Scientist: The target is an NTF2-like protein from the fungal family Aspergillaceae, and the binder is a nanobody.

Target sequence: MWWTPATQPRPLTTLPPPSSDEIEAIISVTKGFLAALNTKSSVEFDKYCVRAGGMSLWPPPPTLPRFCTIGAFVEQIAKVTDDIDERIWDPEVKAYGLGNLAAVWAPFRAKINGIVDHVGVELFILHKMNGEWKVTGLADSCRLPTEEEKQLLH

Starting nanobody: QVQLQESGGGLEQAGDSLRLSCAASGLTESDGTIGWFRQAPGKEREFVAYITWDGIFIYYTNSVKGRFTISRDNAKNTVYLQMNSLKPEDTAVYYCARIDDPGLSRFRRPELYWGQGTQVTVSS

Where do they meet?

Colleague: The nanobody's framework, CDR2 and CDR3 surround a proline-rich target loop, Pro59 to Pro65. CDR3 also reaches a helix bearing Gln76 and Ile77, and strands bearing Glu86, Glu122 and Asp140. Numbering is sequential along each chain, without an antibody scheme. All structures and binding effects here are computed predictions, with no experimental measurements behind them.

Scientist: With that nanobody as the baseline, what about F107I with R109Y? In CDR3, Phe107 lies against the target's Ile77, Ile84 and Ile112, and Arg109 forms a salt bridge with its Asp117.

Colleague: The pair is predicted to be severely damaging. No reliable binding arrangement emerges. Losing the ring, the charge or both could be responsible.

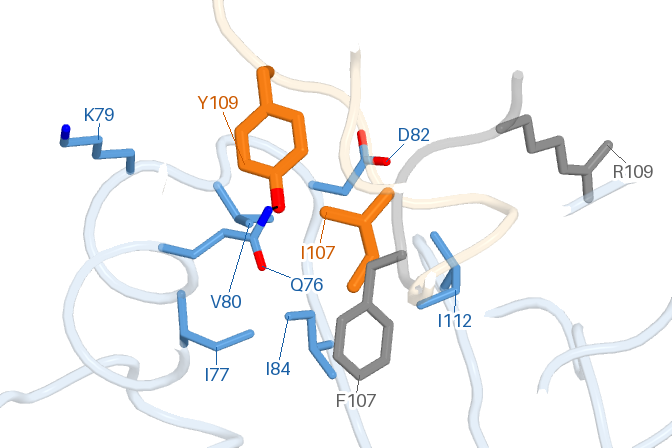
F107I and R109Y near target Ile77, Ile84 and Ile112, with old side chains gray, new ones orange and target residues blue. In every panel, a dashed line is a polar contact in that particular model; the text goes by what most predictions agree on, which may be fewer bonds.

Scientist: And R106K with R108D? The binder's Arg106 touches the target's Pro59, hydrogen-bonds to His118 and pairs with Glu86, Glu122 and Asp140. Its Arg108 only grazes the target's Thr63.

Colleague: This mutant is predicted to be advantageous and becomes the baseline. Lys106 keeps all those salt bridges and touches Leu57, Pro59 and His118, while Asp108 brushes Thr63 and Arg66. Lysine may fit the acidic cluster better, or aspartate may be a better neighbor for Arg66.

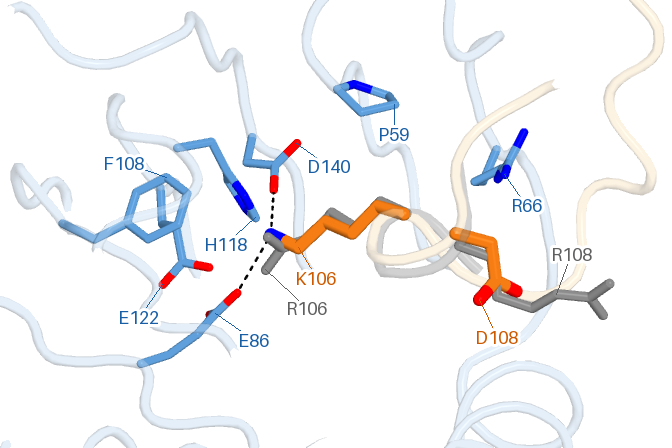
R106K and R108D with target Arg66, Glu86, His118, Glu122 and Asp140.

Scientist: In this baseline, CDR3's Ile99 rests against the target's Leu64. How does I99L fare?

Colleague: It is predicted to be damaging, so isoleucine stays. Leu99 touches Pro62 instead, and the binder's Leu104 gains a backbone hydrogen bond to Arg66. The side chains differ only in branching, so shape probably matters here.

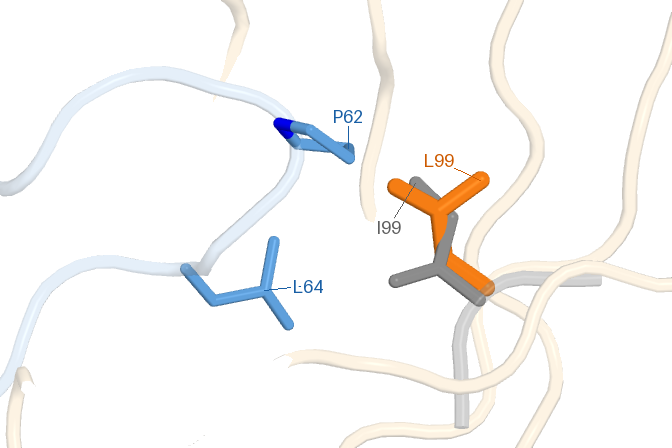
I99L beside target Pro62 and Leu64.

Scientist: What about G55E with D101S? Gly55 in CDR2 has no lasting target contact. Asp101 in CDR3 touches the target's Leu64, hydrogen-bonds to its backbone and pairs with Arg66.

Colleague: These substitutions are predicted to be tolerated, with no gain, and the baseline stands. Glu55 finds no steady partner. Ser101 keeps the Leu64 contacts and hydrogen-bonds to Arg66, as does the backbone of the binder's Pro102. Those bonds may offset the lost salt bridges, both this one and Arg109's to Asp117.

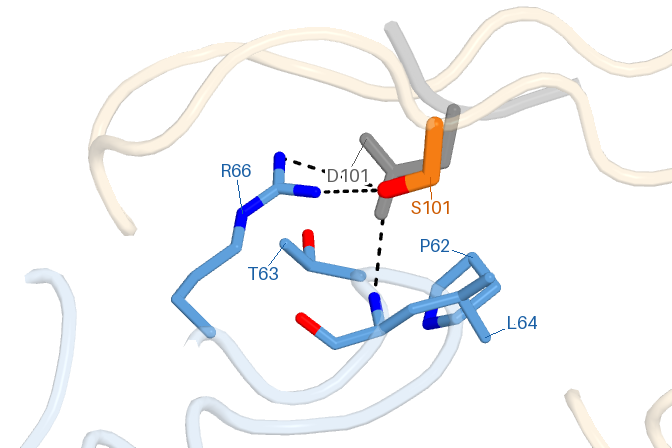
D101S with target Leu64 and Arg66.

Scientist: Suppose the same Asp101, with its bonds to Leu64 and Arg66, undergoes D101L.

Colleague: That is predicted to be very damaging. Leucine touches Thr63 and Leu64 but makes neither polar bond, and the binder's Ser105 loses its backbone bond to Arg66. New contacts elsewhere in CDR3 don't compensate. Position 101 seems to need a hydrogen-bonding side chain.

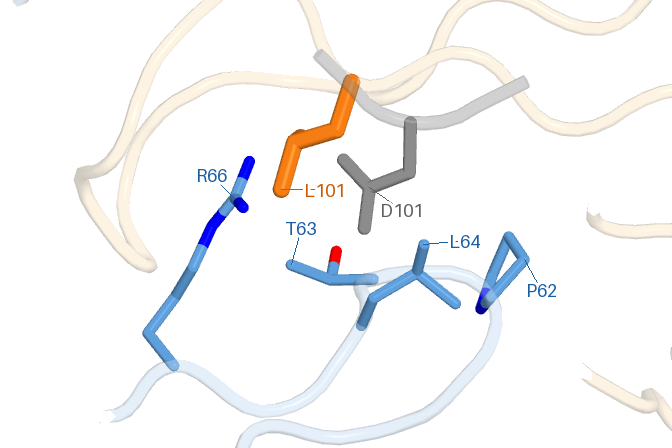
D101L with target Thr63, Leu64 and Arg66.

Scientist: CDR3's Leu104 only skims the target's Arg66 and Gln76. What does L104F do?

Colleague: It is predicted to be neutral and isn't kept. The ring settles against Gln76, but extra contact with that polar residue apparently adds little.

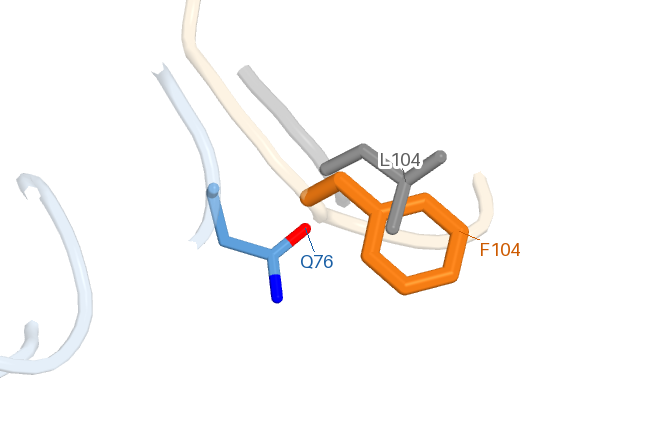
L104F beside target Gln76.

Scientist: How about F57I with F107Y? CDR2's Phe57 contacts the target's Trp58, Pro65 and Phe67. The binder's Phe107 now touches Ile77, Ile84, Glu86, Ile112 and His118.

Colleague: The combination is predicted to be advantageous, giving a new baseline. Ile57 keeps Trp58 and Pro65 but gives up Phe67. Tyr107 retains the hydrophobic contacts, adds Phe73 and hydrogen-bonds to Glu86, while Lys106 loses its bridge to Glu122. A hydroxyl plausibly suits this greasy pocket with an acid at its edge, though either substitution could supply the gain.

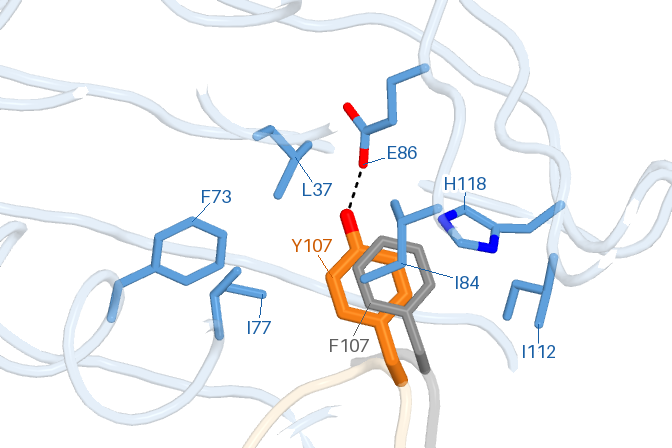
F107Y among target Phe73, Ile77, Ile84, Glu86, Ile112 and His118.

Scientist: Take Y50L with S105E. CDR2's Tyr50 lies against the target's Pro61 and Leu64, and CDR3's Ser105 hydrogen-bonds to Arg66 through its backbone.

Colleague: A strongly damaging effect is predicted. Leu50 trades Pro61 for Pro62, and Glu105 keeps the backbone bond and touches Gln76. The binder's Ile57 loses Trp58, and its Lys106 loses Pro59 and the His118 bond. Either substitution might unsettle the fit.

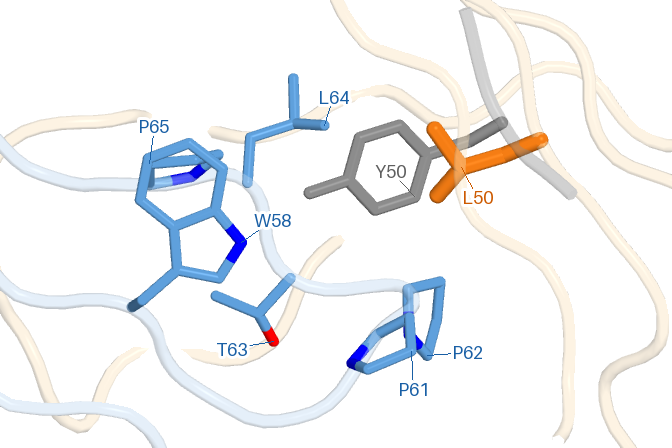
Y50L with target Pro61, Pro62 and Leu64.

Scientist: And S105L alone, where serine offers just that backbone bond to Arg66?

Colleague: It is predicted to be advantageous, and leucine joins the baseline. The bond survives, and the side chain reaches Phe73, Gln76 and Ile77 on the target's helix. It probably covers a hydrophobic patch that serine is too small to fill.

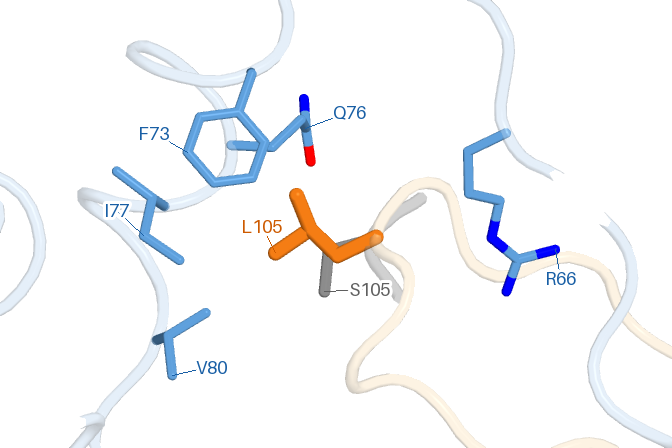
S105L with target Arg66, Phe73, Gln76 and Ile77.

Scientist: What of K106F with Y107I? The binder's Lys106 pairs with the target's Glu86 and Asp140 and bonds to His118. Tyr107 fills the neighboring pocket and bonds to Glu86.

Colleague: Together they are predicted to be highly damaging. Phe106 touches Phe73, Ile84 and His118, while Ile107 reaches only Val80 and Ile112. The likely costs are acids left without partners and an underfilled pocket, in unknown proportions.

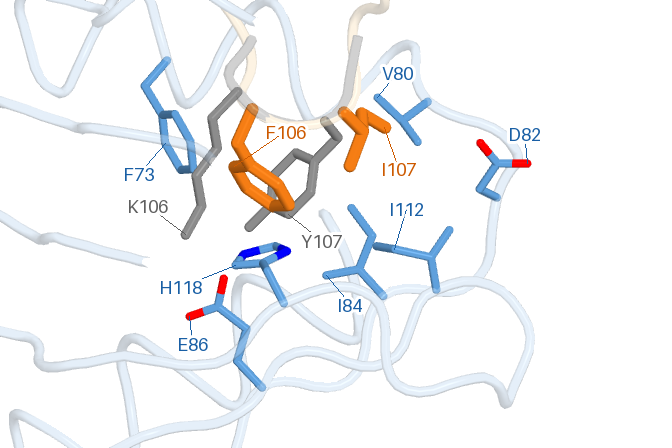
K106F and Y107I with target Phe73, Val80, Ile84, Glu86, Ile112 and His118.

Scientist: Consider Y50R with R109S. The binder's Tyr50 contacts the target's Pro61 and Leu64, and Arg109 pairs with Asp117.

Colleague: This mutant is predicted to be severely damaging, with no dependable placement on the target. Arginine may be ill suited to that nonpolar loop. Losing Arg109 could also matter, although its salt bridge disappears without a net cost in the G55E and D101S mutant.

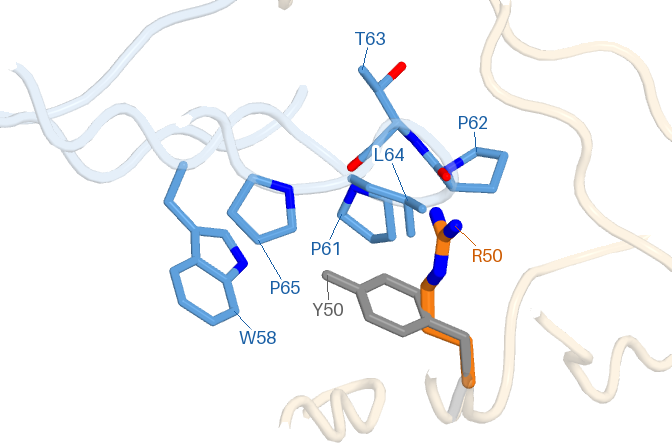
Y50R laid onto the earlier design's pose, near target Pro61 and Leu64.

Scientist: The binder's Leu105 covers the target's Phe73, Gln76 and Ile77. What happens with L105D?

Colleague: The prediction is very damaging. Aspartate keeps the backbone bond and touches Phe73 and Gln76, but misses Ile77. The binder's Tyr50, Ile99 and Tyr107 also lose contact with Pro61, Pro62 and Phe73, respectively. Putting a charge against a hydrophobic patch is probably costly.

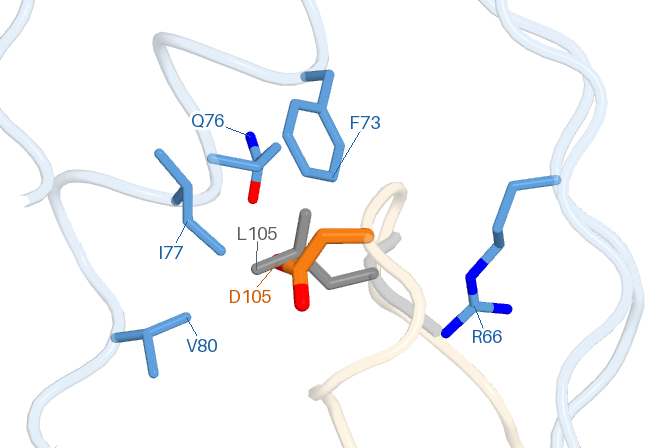
L105D with target Arg66, Phe73, Gln76 and Ile77.

Scientist: And Y59K with G103S? CDR2's Tyr59 rests on the target's Trp58 and Pro61, and CDR3's Gly103 makes a backbone hydrogen bond to Arg66.

Colleague: They are predicted to be severely damaging, and no credible complex results. Lysine lacks a flat face for those rings, and serine may restrict a backbone shape that glycine allows. Their effects can't be separated.

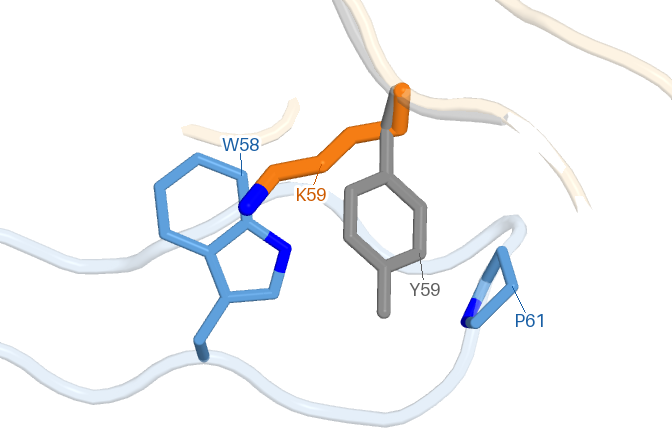
Y59K laid onto the earlier design's pose, near target Trp58 and Pro61.

Scientist: What about L105E, replacing the leucine on the target's Phe73, Gln76 and Ile77 with a longer acid?

Colleague: It too is predicted to be strongly damaging. Glutamate keeps the backbone bond but, of those three, touches only Gln76. The binder's Lys106 loses Pro59 and the His118 bond, and Tyr107 loses Phe73. The same Lys106 losses appear with Y50L and S105E, suggesting that glutamate contributes there too.

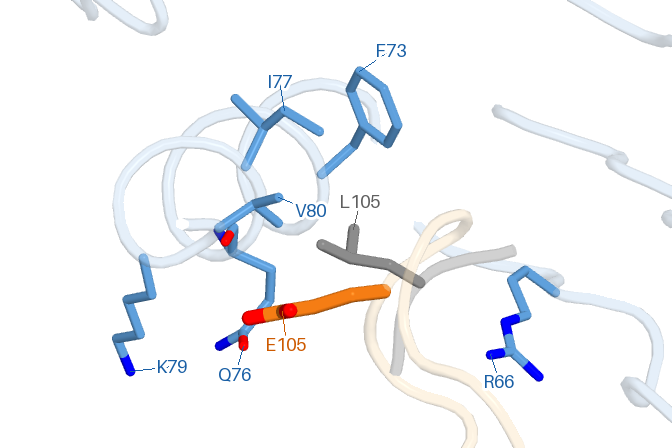
L105E with target Arg66, Phe73, Gln76 and Ile77.

Scientist: How do I57L and D101E fare together? The binder's Ile57 touches the target's Trp58 and Pro65, and Asp101 bonds to Leu64's backbone and to Arg66.

Colleague: These substitutions are predicted to be very damaging. Leu57 loses Trp58. Glu101 keeps the salt bridge but loses the hydrogen bond to Leu64. Aspartate and serine both make that bond, while leucine and glutamate don't, so it may matter more than charge. I57L could share the blame, though.

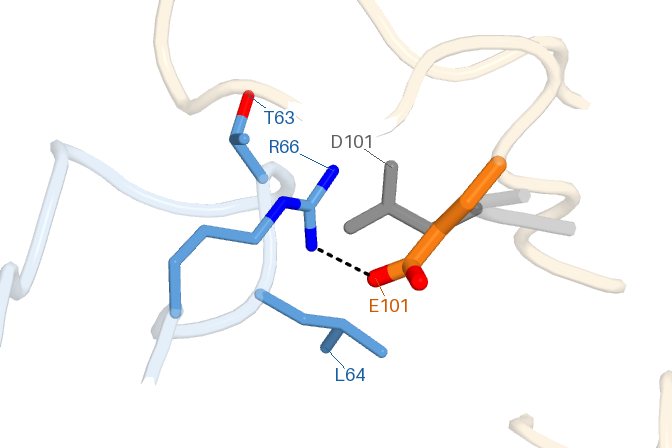
D101E with target Thr63, Leu64 and Arg66.

Scientist: The binder's Asp108 makes only glancing contact with the target's Thr63 and Arg66. What does D108R do?

Colleague: Restoring arginine is predicted to be strongly damaging, despite a new salt bridge to the target's Asp82. The contacts don't explain this well, though repulsion near Arg66 is possible. It suggests that R108D contributes to the earlier gain alongside R106K.

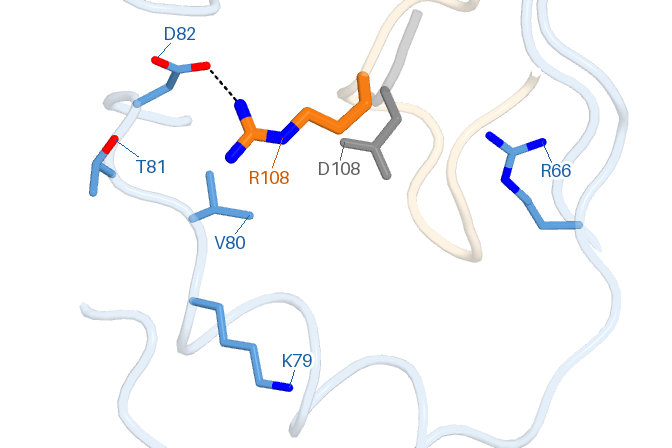
D108R with target Arg66 and Asp82.

Scientist: Which design is best overall?

Colleague: The baseline carrying F57I, S105L, R106K, F107Y and R108D. It is predicted to be far better than the start, with a confidently modelled interface.

Final nanobody: QVQLQESGGGLEQAGDSLRLSCAASGLTESDGTIGWFRQAPGKEREFVAYITWDGIIIYYTNSVKGRFTISRDNAKNTVYLQMNSLKPEDTAVYYCARIDDPGLLKYDRPELYWGQGTQVTVSS

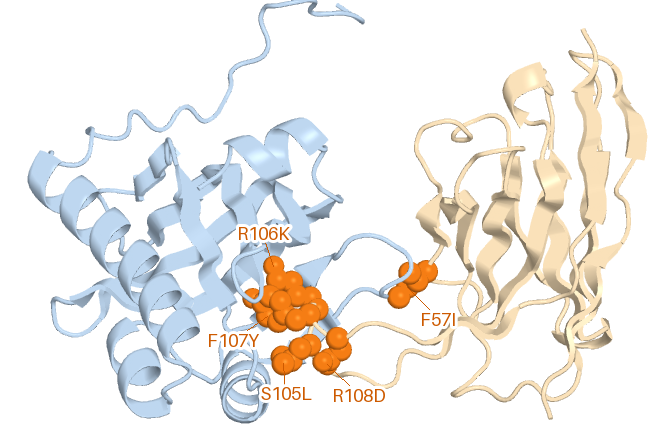
The final complex, with the target pale blue, the binder pale orange and side chains that differ from the start as orange spheres.

Scientist: So what does this target want from a binder?

Colleague: The predictions favor nonpolar and aromatic surfaces around its proline-rich loop, supplied by the binder's Phe37, Phe47, Tyr50, Ile57, Tyr59, Ile99, Pro110 and Leu112. Position 101 suits a short polar side chain that bonds to the target's Leu64 backbone and Arg66. CDR3 then needs leucine at 105 against the helix, a positive charge at 106 for Glu86 and Asp140, and an aromatic ring at 107, whose hydroxyl can reach Glu86. Aspartate is favored over arginine at 108.

Avoid acids at 105 and leucine at 99 or 101. Be cautious about replacing Tyr50, Tyr59, Gly103 or Arg109, or removing the charge at 106 or the ring at 107, although that evidence comes only from paired substitutions.